The starting design is a nanobody (VHH) that sits across helices and an adjoining loop of its target, a bacterial DUF1801 domain-containing protein.

Target sequence: MALREIILEFDAEISEAWKYRMPFFLFRQKMFCYLWIDRKTRQPYIGIVEGGKLTHPALIRGSRARMKIIRIEPEKDIPIKTIYNVLEMAQRFYQ

Starting nanobody: EVQLVESGGGLVQAGGSLRLSCAASGFTSSRAKMTWYRQAPGKEREWVAAIYYNGITIYADSVKGRFTISRDNSKNTVYLQMNSLKPEDTAVYYCNVKFKTSSGRALNYWGQGTQVTVSS

Predicted starting complex, target first:
Amino acid sequence: MALREIILEFDAEISEAWKYRMPFFLFRQKMFCYLWIDRKTRQPYIGIVEGGKLTHPALIRGSRARMKIIRIEPEKDIPIKTIYNVLEMAQRFYQ
Amino acid sequence: EVQLVESGGGLVQAGGSLRLSCAASGFTSSRAKMTWYRQAPGKEREWVAAIYYNGITIYADSVKGRFTISRDNSKNTVYLQMNSLKPEDTAVYYCNVKFKTSSGRALNYWGQGTQVTVSS
């Protein structure tokens, strides 16, 4: 809930789409980021579609070929500034 | 119609300060994001700082600690306080506002820009 609102408030050109109970976020009608929960750890994360083009301490590639994620600790304050910094960097690839 | 008017640019020596203003008119939205960009000659437009409707501010690494973005919602104006200016800060500075209408349409407006020149 709170993560969804934070992403929607990042930029007026963000729109939400739902597929298979998962919120996807579009920027200018293209896939921008998504919210998911790691099935094993139950930890929410924000997937950054163009994350492979970015370098940032909060971005984790893991075994992903193109995308990177921001892990969110559910018991701590949401790192809104970190999230917005990453989203601003990612937005540049959609212009 | 939406209008954005930047002011406060000028010529200043390195180490000096300037305060830019961006006065917005022609819209009323509590959920506007206001952003400063800059563009030096021969370079791409660079994101500088943003202030979100909830008061959160974020800055490019190159200006963090030296620049402060703020807004006065009663005047529909955003400010950029620029301290410890460096020659590298020389650019045309642009104000940008983005918001959604009540129908959900995204609107995006740019000002004409104000020149900042920092001499060594």

All structures here, and all verdicts on whether a substitution strengthens, weakens or preserves binding, come from computation rather than measurement. Residues are numbered sequentially along each chain, not by an antibody scheme.

In the binder's CDR2, Y52, I56 and I58 cover a helical patch formed by target F10, I80, K81, Y84, N85 and E88, and framework W47 also rests on E88. Binder R31 and Y53 meet target E9. Binder K33 and K98 pair with the target's acidic D11, E13 and E88, while binder K100 and A106 lie along target A12 to I14. Each mutant is compared with the parent sequence, meaning the best design so far.

The first mutant is R31H+K33N, in CDR1. R31 forms a salt bridge with target E9, while K33 bridges target D11 and E88 and hydrogen bonds to the F10 backbone. Predicted affinity stays about the same. H31 makes no steady contact, and N33 hydrogen bonds to the backbone of target E9 and F10. Binder Y52 loses its hydrogen bond to E88, but binder K98 and K100 gain contacts. The new interactions may offset the lost salt bridges.

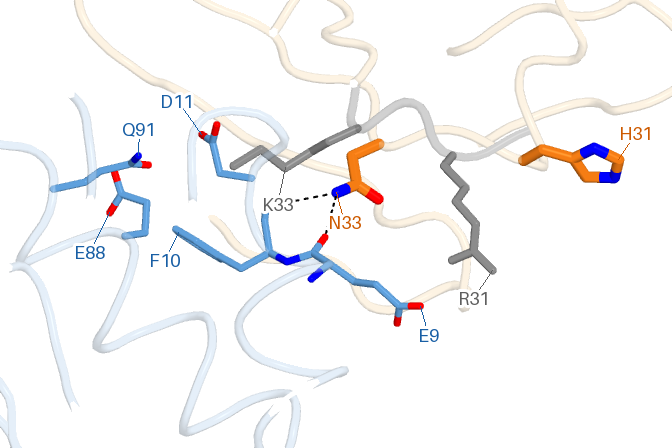
R31H+K33N near target E9, F10, D11 and E88, with old side chains in gray, new ones in orange and target residues in blue. Each close-up shows one of several predicted models, with close polar atoms joined by dashes; the discussion ignores those that don't recur across predictions.

Y53H+K100Y replaces a tyrosine that lies against target E9 and a lysine that touches target A12 and hydrogen bonds to the I14 backbone. Computed binding goes down sharply. H53 only grazes E9, Y100 touches A12 and bonds to its backbone instead, and binder K33 stops packing against target D11. The loss cannot be assigned to either substitution alone.

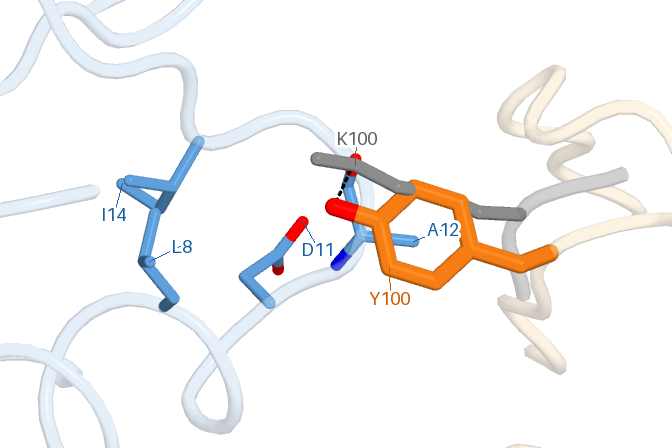
K100Y beside target L8, D11, A12 and I14.

Y52E+I58G alters CDR2, where Y52 rests on target F10 and Y84 and hydrogen bonds to E88, and I58 covers target Y84, N85 and E88. Predicted affinity falls steeply, and the mutant cannot be placed reliably on the target. Stripping two large side chains from the helical patch while adding a negative charge near E88 is a plausible cause.

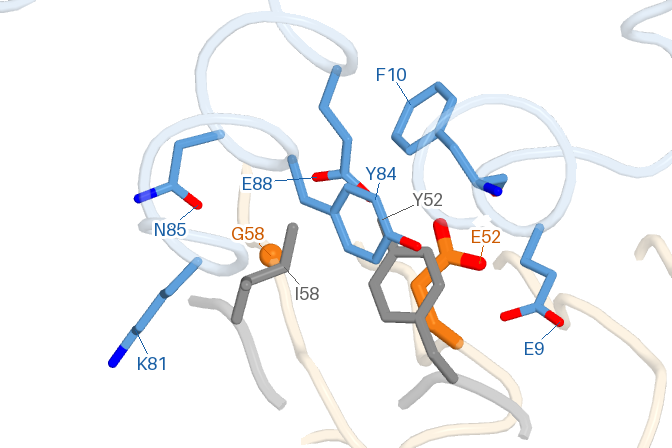
Y52E+I58G with target F10, Y84, N85 and E88.

K33F puts an aromatic ring in place of the lysine that links target D11, E88 and the F10 backbone. Computed binding goes down. F33 lies against target E9 through A12 but makes none of the polar contacts, and binder Y52 loses its hydrogen bond to E88. Since asparagine is tolerated here alongside R31H, the site probably favors a hydrogen bond donor over a bulky nonpolar ring, without strictly needing a charge.

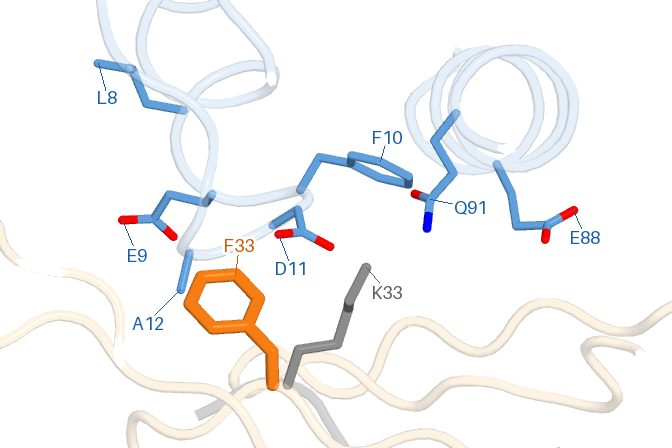
K33F among target E9, F10, D11, A12 and E88.

In CDR3, F99W enlarges a residue that only brushes target A12. There is no real change in predicted affinity. W99 is just as peripheral, which may explain the tolerance, and a new hydrogen bond from binder Y37 to target Q91 brings no evident benefit.

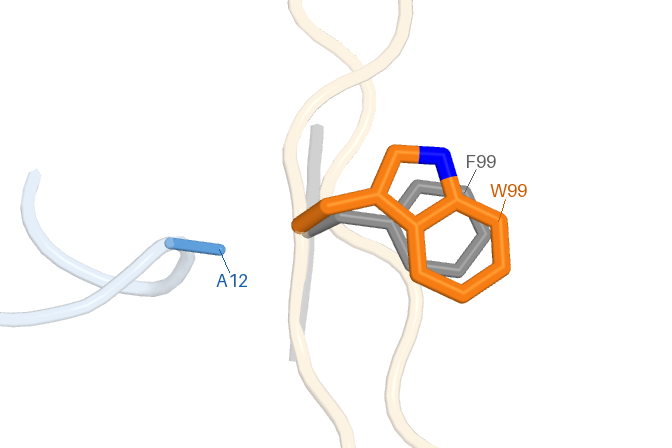
F99W next to target A12.

Y53P exchanges the ring resting on target E9 for proline. Computed binding holds roughly level. P53 has no steady contact, binder R31 loses its salt bridge to E9, and binder K33 no longer packs against target D11. These contacts with E9 appear dispensable.

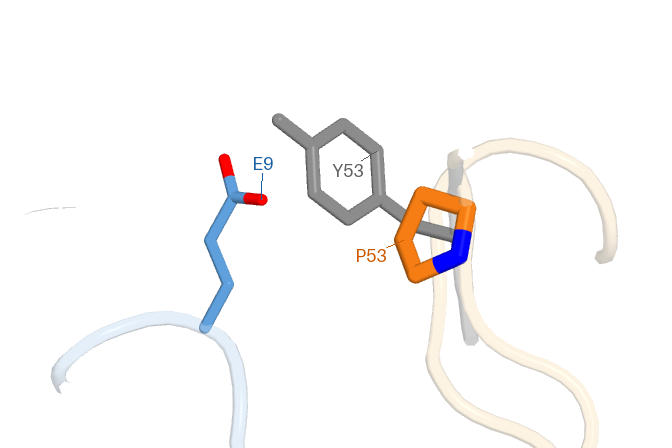
Y53P next to target E9.

Y53V replaces the same tyrosine, again on target E9, with a small branched side chain. Predicted affinity rises, and this mutant becomes the parent sequence. V53 itself makes no steady contact, but binder Y52 now packs against target E88 and binder N54 hydrogen bonds to target Y84. The salt bridge from binder R31 to E9 and the contact of binder I58 with E88 disappear. Valine may let its CDR2 neighbors settle on the helix in a way that tyrosine and proline do not.

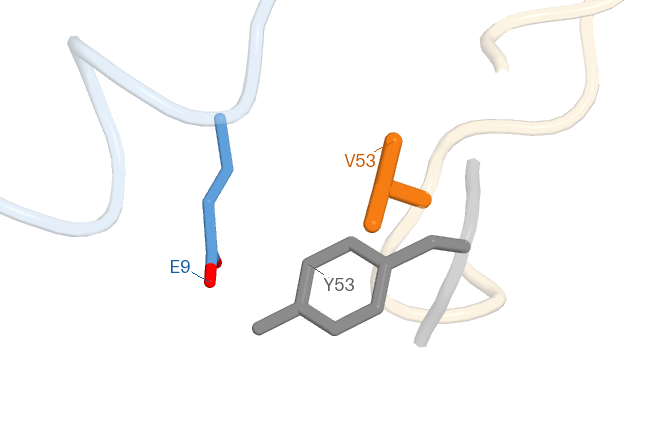
Y53V next to target E9.

F99Y adds a hydroxyl to the ring that skims target A12. The result is a fall in predicted affinity. Y99 still hardly reaches A12, while binder K33 loses its packing on target D11 and binder W47 loses a hydrogen bond to target E88. Binder K100 gains a bond to the A12 backbone. The effect may be indirect, as the contacts at position 99 do not explain it.

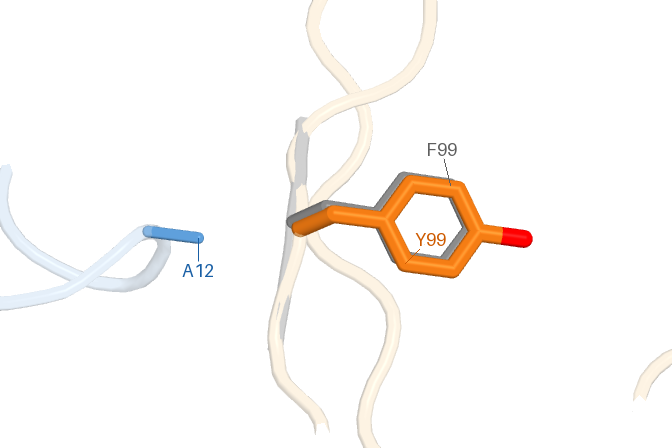
F99Y beside target A12.

K100A trims the lysine that touches target A12 and hydrogen bonds to the I14 backbone. Computed binding goes down. A100 keeps the A12 contact but not the bond, and binder K33, Y52 and N54 lose contacts with target D11, E88 and Y84, respectively. The lysine seems to help seat the wider interface, beyond any one bond it makes.

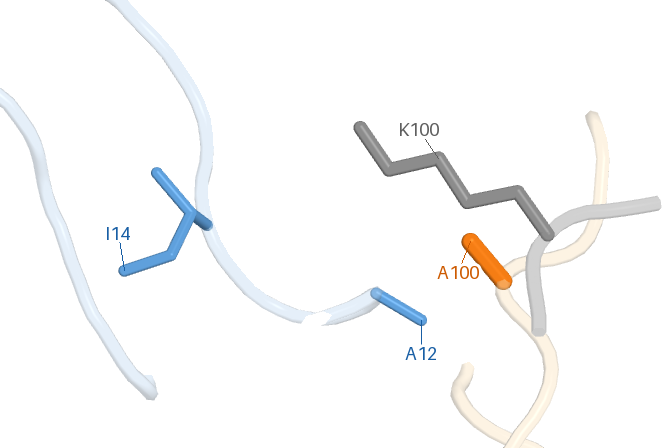
K100A with target A12 and I14.

I58L moves the branch point of a side chain that now lies over target K81, Y84 and N85. Computed binding goes up, and I58L joins Y53V in the parent sequence. L58 touches the same residues, so the contacts offer no explanation, though leucine's shape may fit this helical surface more closely.

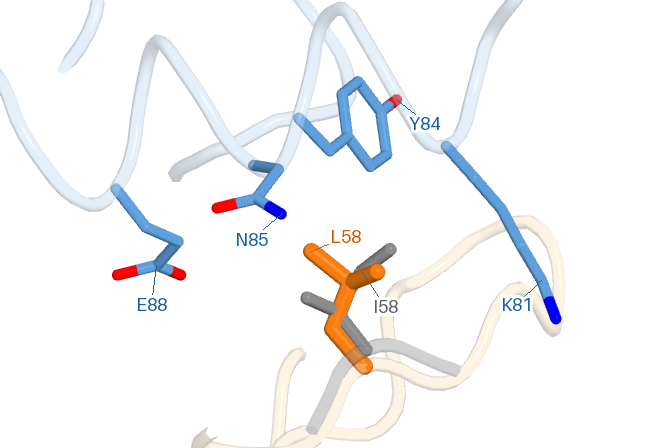
I58L with target K81, Y84, N85 and E88.

I56V+T57I changes an isoleucine that covers target I80, K81 and Y84, and a threonine in marginal contact with K81. Predicted affinity rises, so both substitutions enter the parent sequence. V56 keeps I80 and Y84 but lets go of K81, I57 remains marginal, and binder N54 gains packing against target E9. A small adjustment of CDR2 could be responsible, but neither substitution is tested alone.

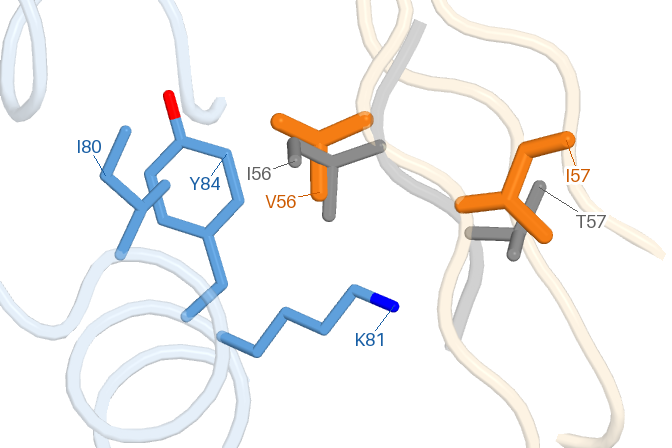
I56V+T57I beside target I80, K81 and Y84.

N54L removes an amide that hydrogen bonds to target E9 and Y84 and also leans on E9. Predicted affinity is essentially unchanged, and the parent sequence keeps asparagine. L54 packs against target I6 and E9, while binder K33 loses its bond to the target F10 backbone and binder Y52 its packing on E88. Added nonpolar contact may roughly repay these losses.

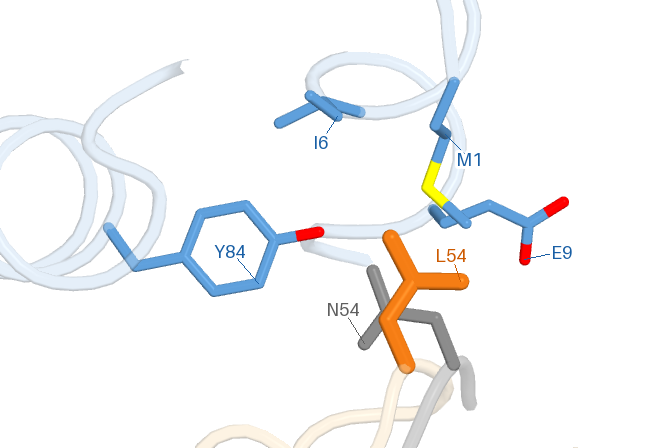
N54L among target M1, I6, E9 and Y84.

N108T alters a CDR3 residue at the fringe of target E13 and R28. Computed binding stays about where it was, and the substitution is not kept. T108 retains only a glancing contact with E13, which suggests that this position contributes little.

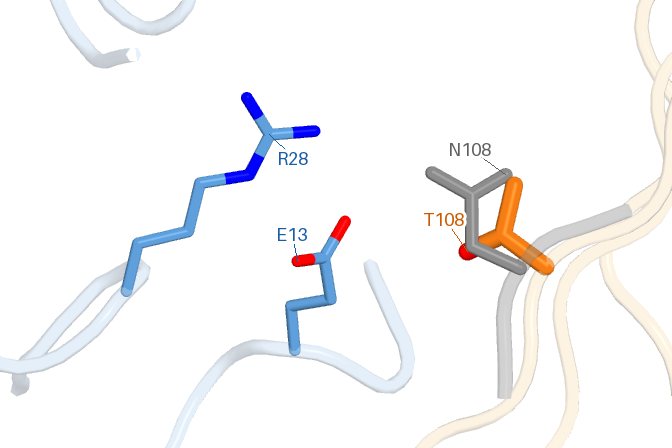
N108T near target E13 and R28.

Y52D puts a short acid in place of the tyrosine that packs against target F10, Y84 and E88 and hydrogen bonds to E88. A large fall in predicted affinity follows, with no dependable bound arrangement. This single substitution isolates the importance of position 52. Aspartate probably cannot fill the space beside the target's aromatic rings, and E88 may repel it, a reading that also fits Y52E+I58G.

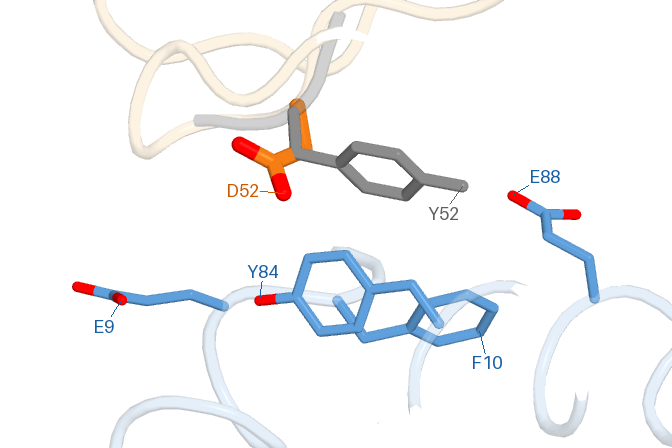
Y52D laid onto the pose of the parent sequence, with target E9, F10, Y84 and E88.

A106P introduces proline where alanine rests on target A12 and E13. Computed binding is preserved, and the parent sequence stays as it is. P106 touches the same residues, so the loop apparently accepts the added rigidity without profiting from it.

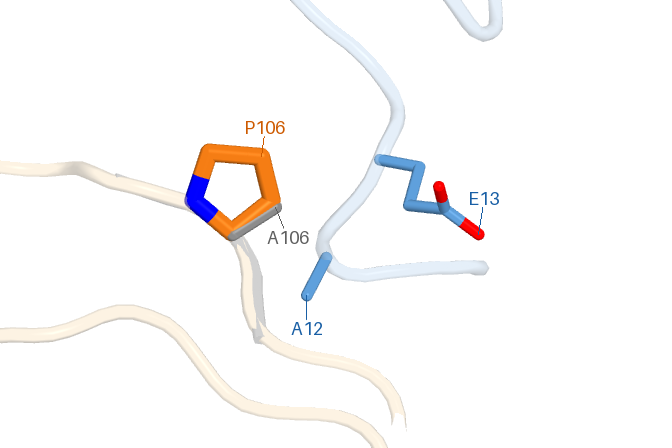
A106P beside target A12 and E13.

F99V+K100M replaces both the ring that brushes target A12 and the lysine that contacts A12 and the I14 backbone. Predicted affinity falls far below that of the parent sequence. V99 has no steady contact and M100 keeps only A12, while binder K33 loses its bond to target F10 and its packing on D11. In line with K100A, nonpolar contact may be a poor stand-in for lysine, although F99V could share the blame.

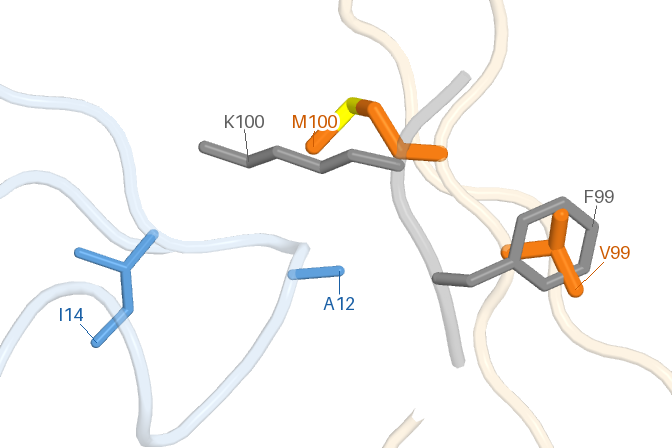
F99V+K100M with target A12 and I14.

K98R+A106F changes a lysine that forms salt bridges with target D11 and E13, close to the like-charged R28, and the alanine on target A12 and E13. Computed binding is about the same, and neither substitution is carried forward. R98 and F106 reproduce the old contacts, which probably explains the tolerance. Binder Y52 loses its packing on target E88 and binder K100 its bond to target I14, so that bond alone is unlikely to account for the value of K100.

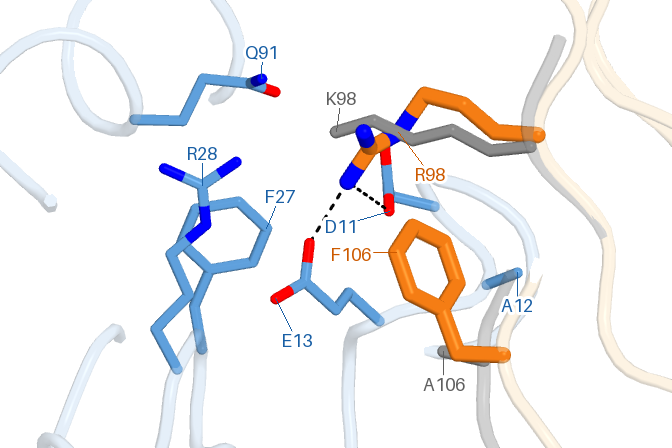
K98R+A106F near target D11, A12, E13 and R28.

The best design overall carries Y53V+I56V+T57I+I58L, all in CDR2. Its predicted affinity is far above that of the starting design, and its interface is modelled with confidence.

Final nanobody: EVQLVESGGGLVQAGGSLRLSCAASGFTSSRAKMTWYRQAPGKEREWVAAIYVNGVILYADSVKGRFTISRDNSKNTVYLQMNSLKPEDTAVYYCNVKFKTSSGRALNYWGQGTQVTVSS

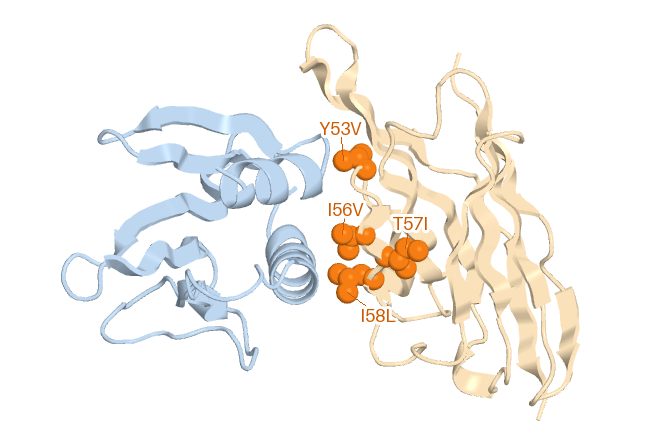
The whole final complex, with the target in pale blue, the binder in pale orange and side chains that differ from the start as orange spheres.

On this target, the predictions favor a binder that covers the helical patch with aromatic and aliphatic side chains. Binder Y52 is central, lying against target F10, Y84 and E88. Leucine is preferred to isoleucine at binder position 58, valine to tyrosine or proline at 53, and V56 with I57 is favored as a pair. Position 54 accepts asparagine or leucine. In the final model, binder framework residues Y37, E44 and W47 add polar contacts with target Q91, R92 and E88, respectively, though none is tested by substitution.

Along the acidic stretch from target E9 to E13, the predictions favor a polar donor such as lysine at binder position 33 and lysine at 100. Lysine or arginine at 98 keeps the salt bridges, while positions 31, 106 and 108 tolerate the changes tried. The choices to avoid, by these computations, are an acid at 52, phenylalanine at 33, tyrosine at 99 and the loss of lysine at 100.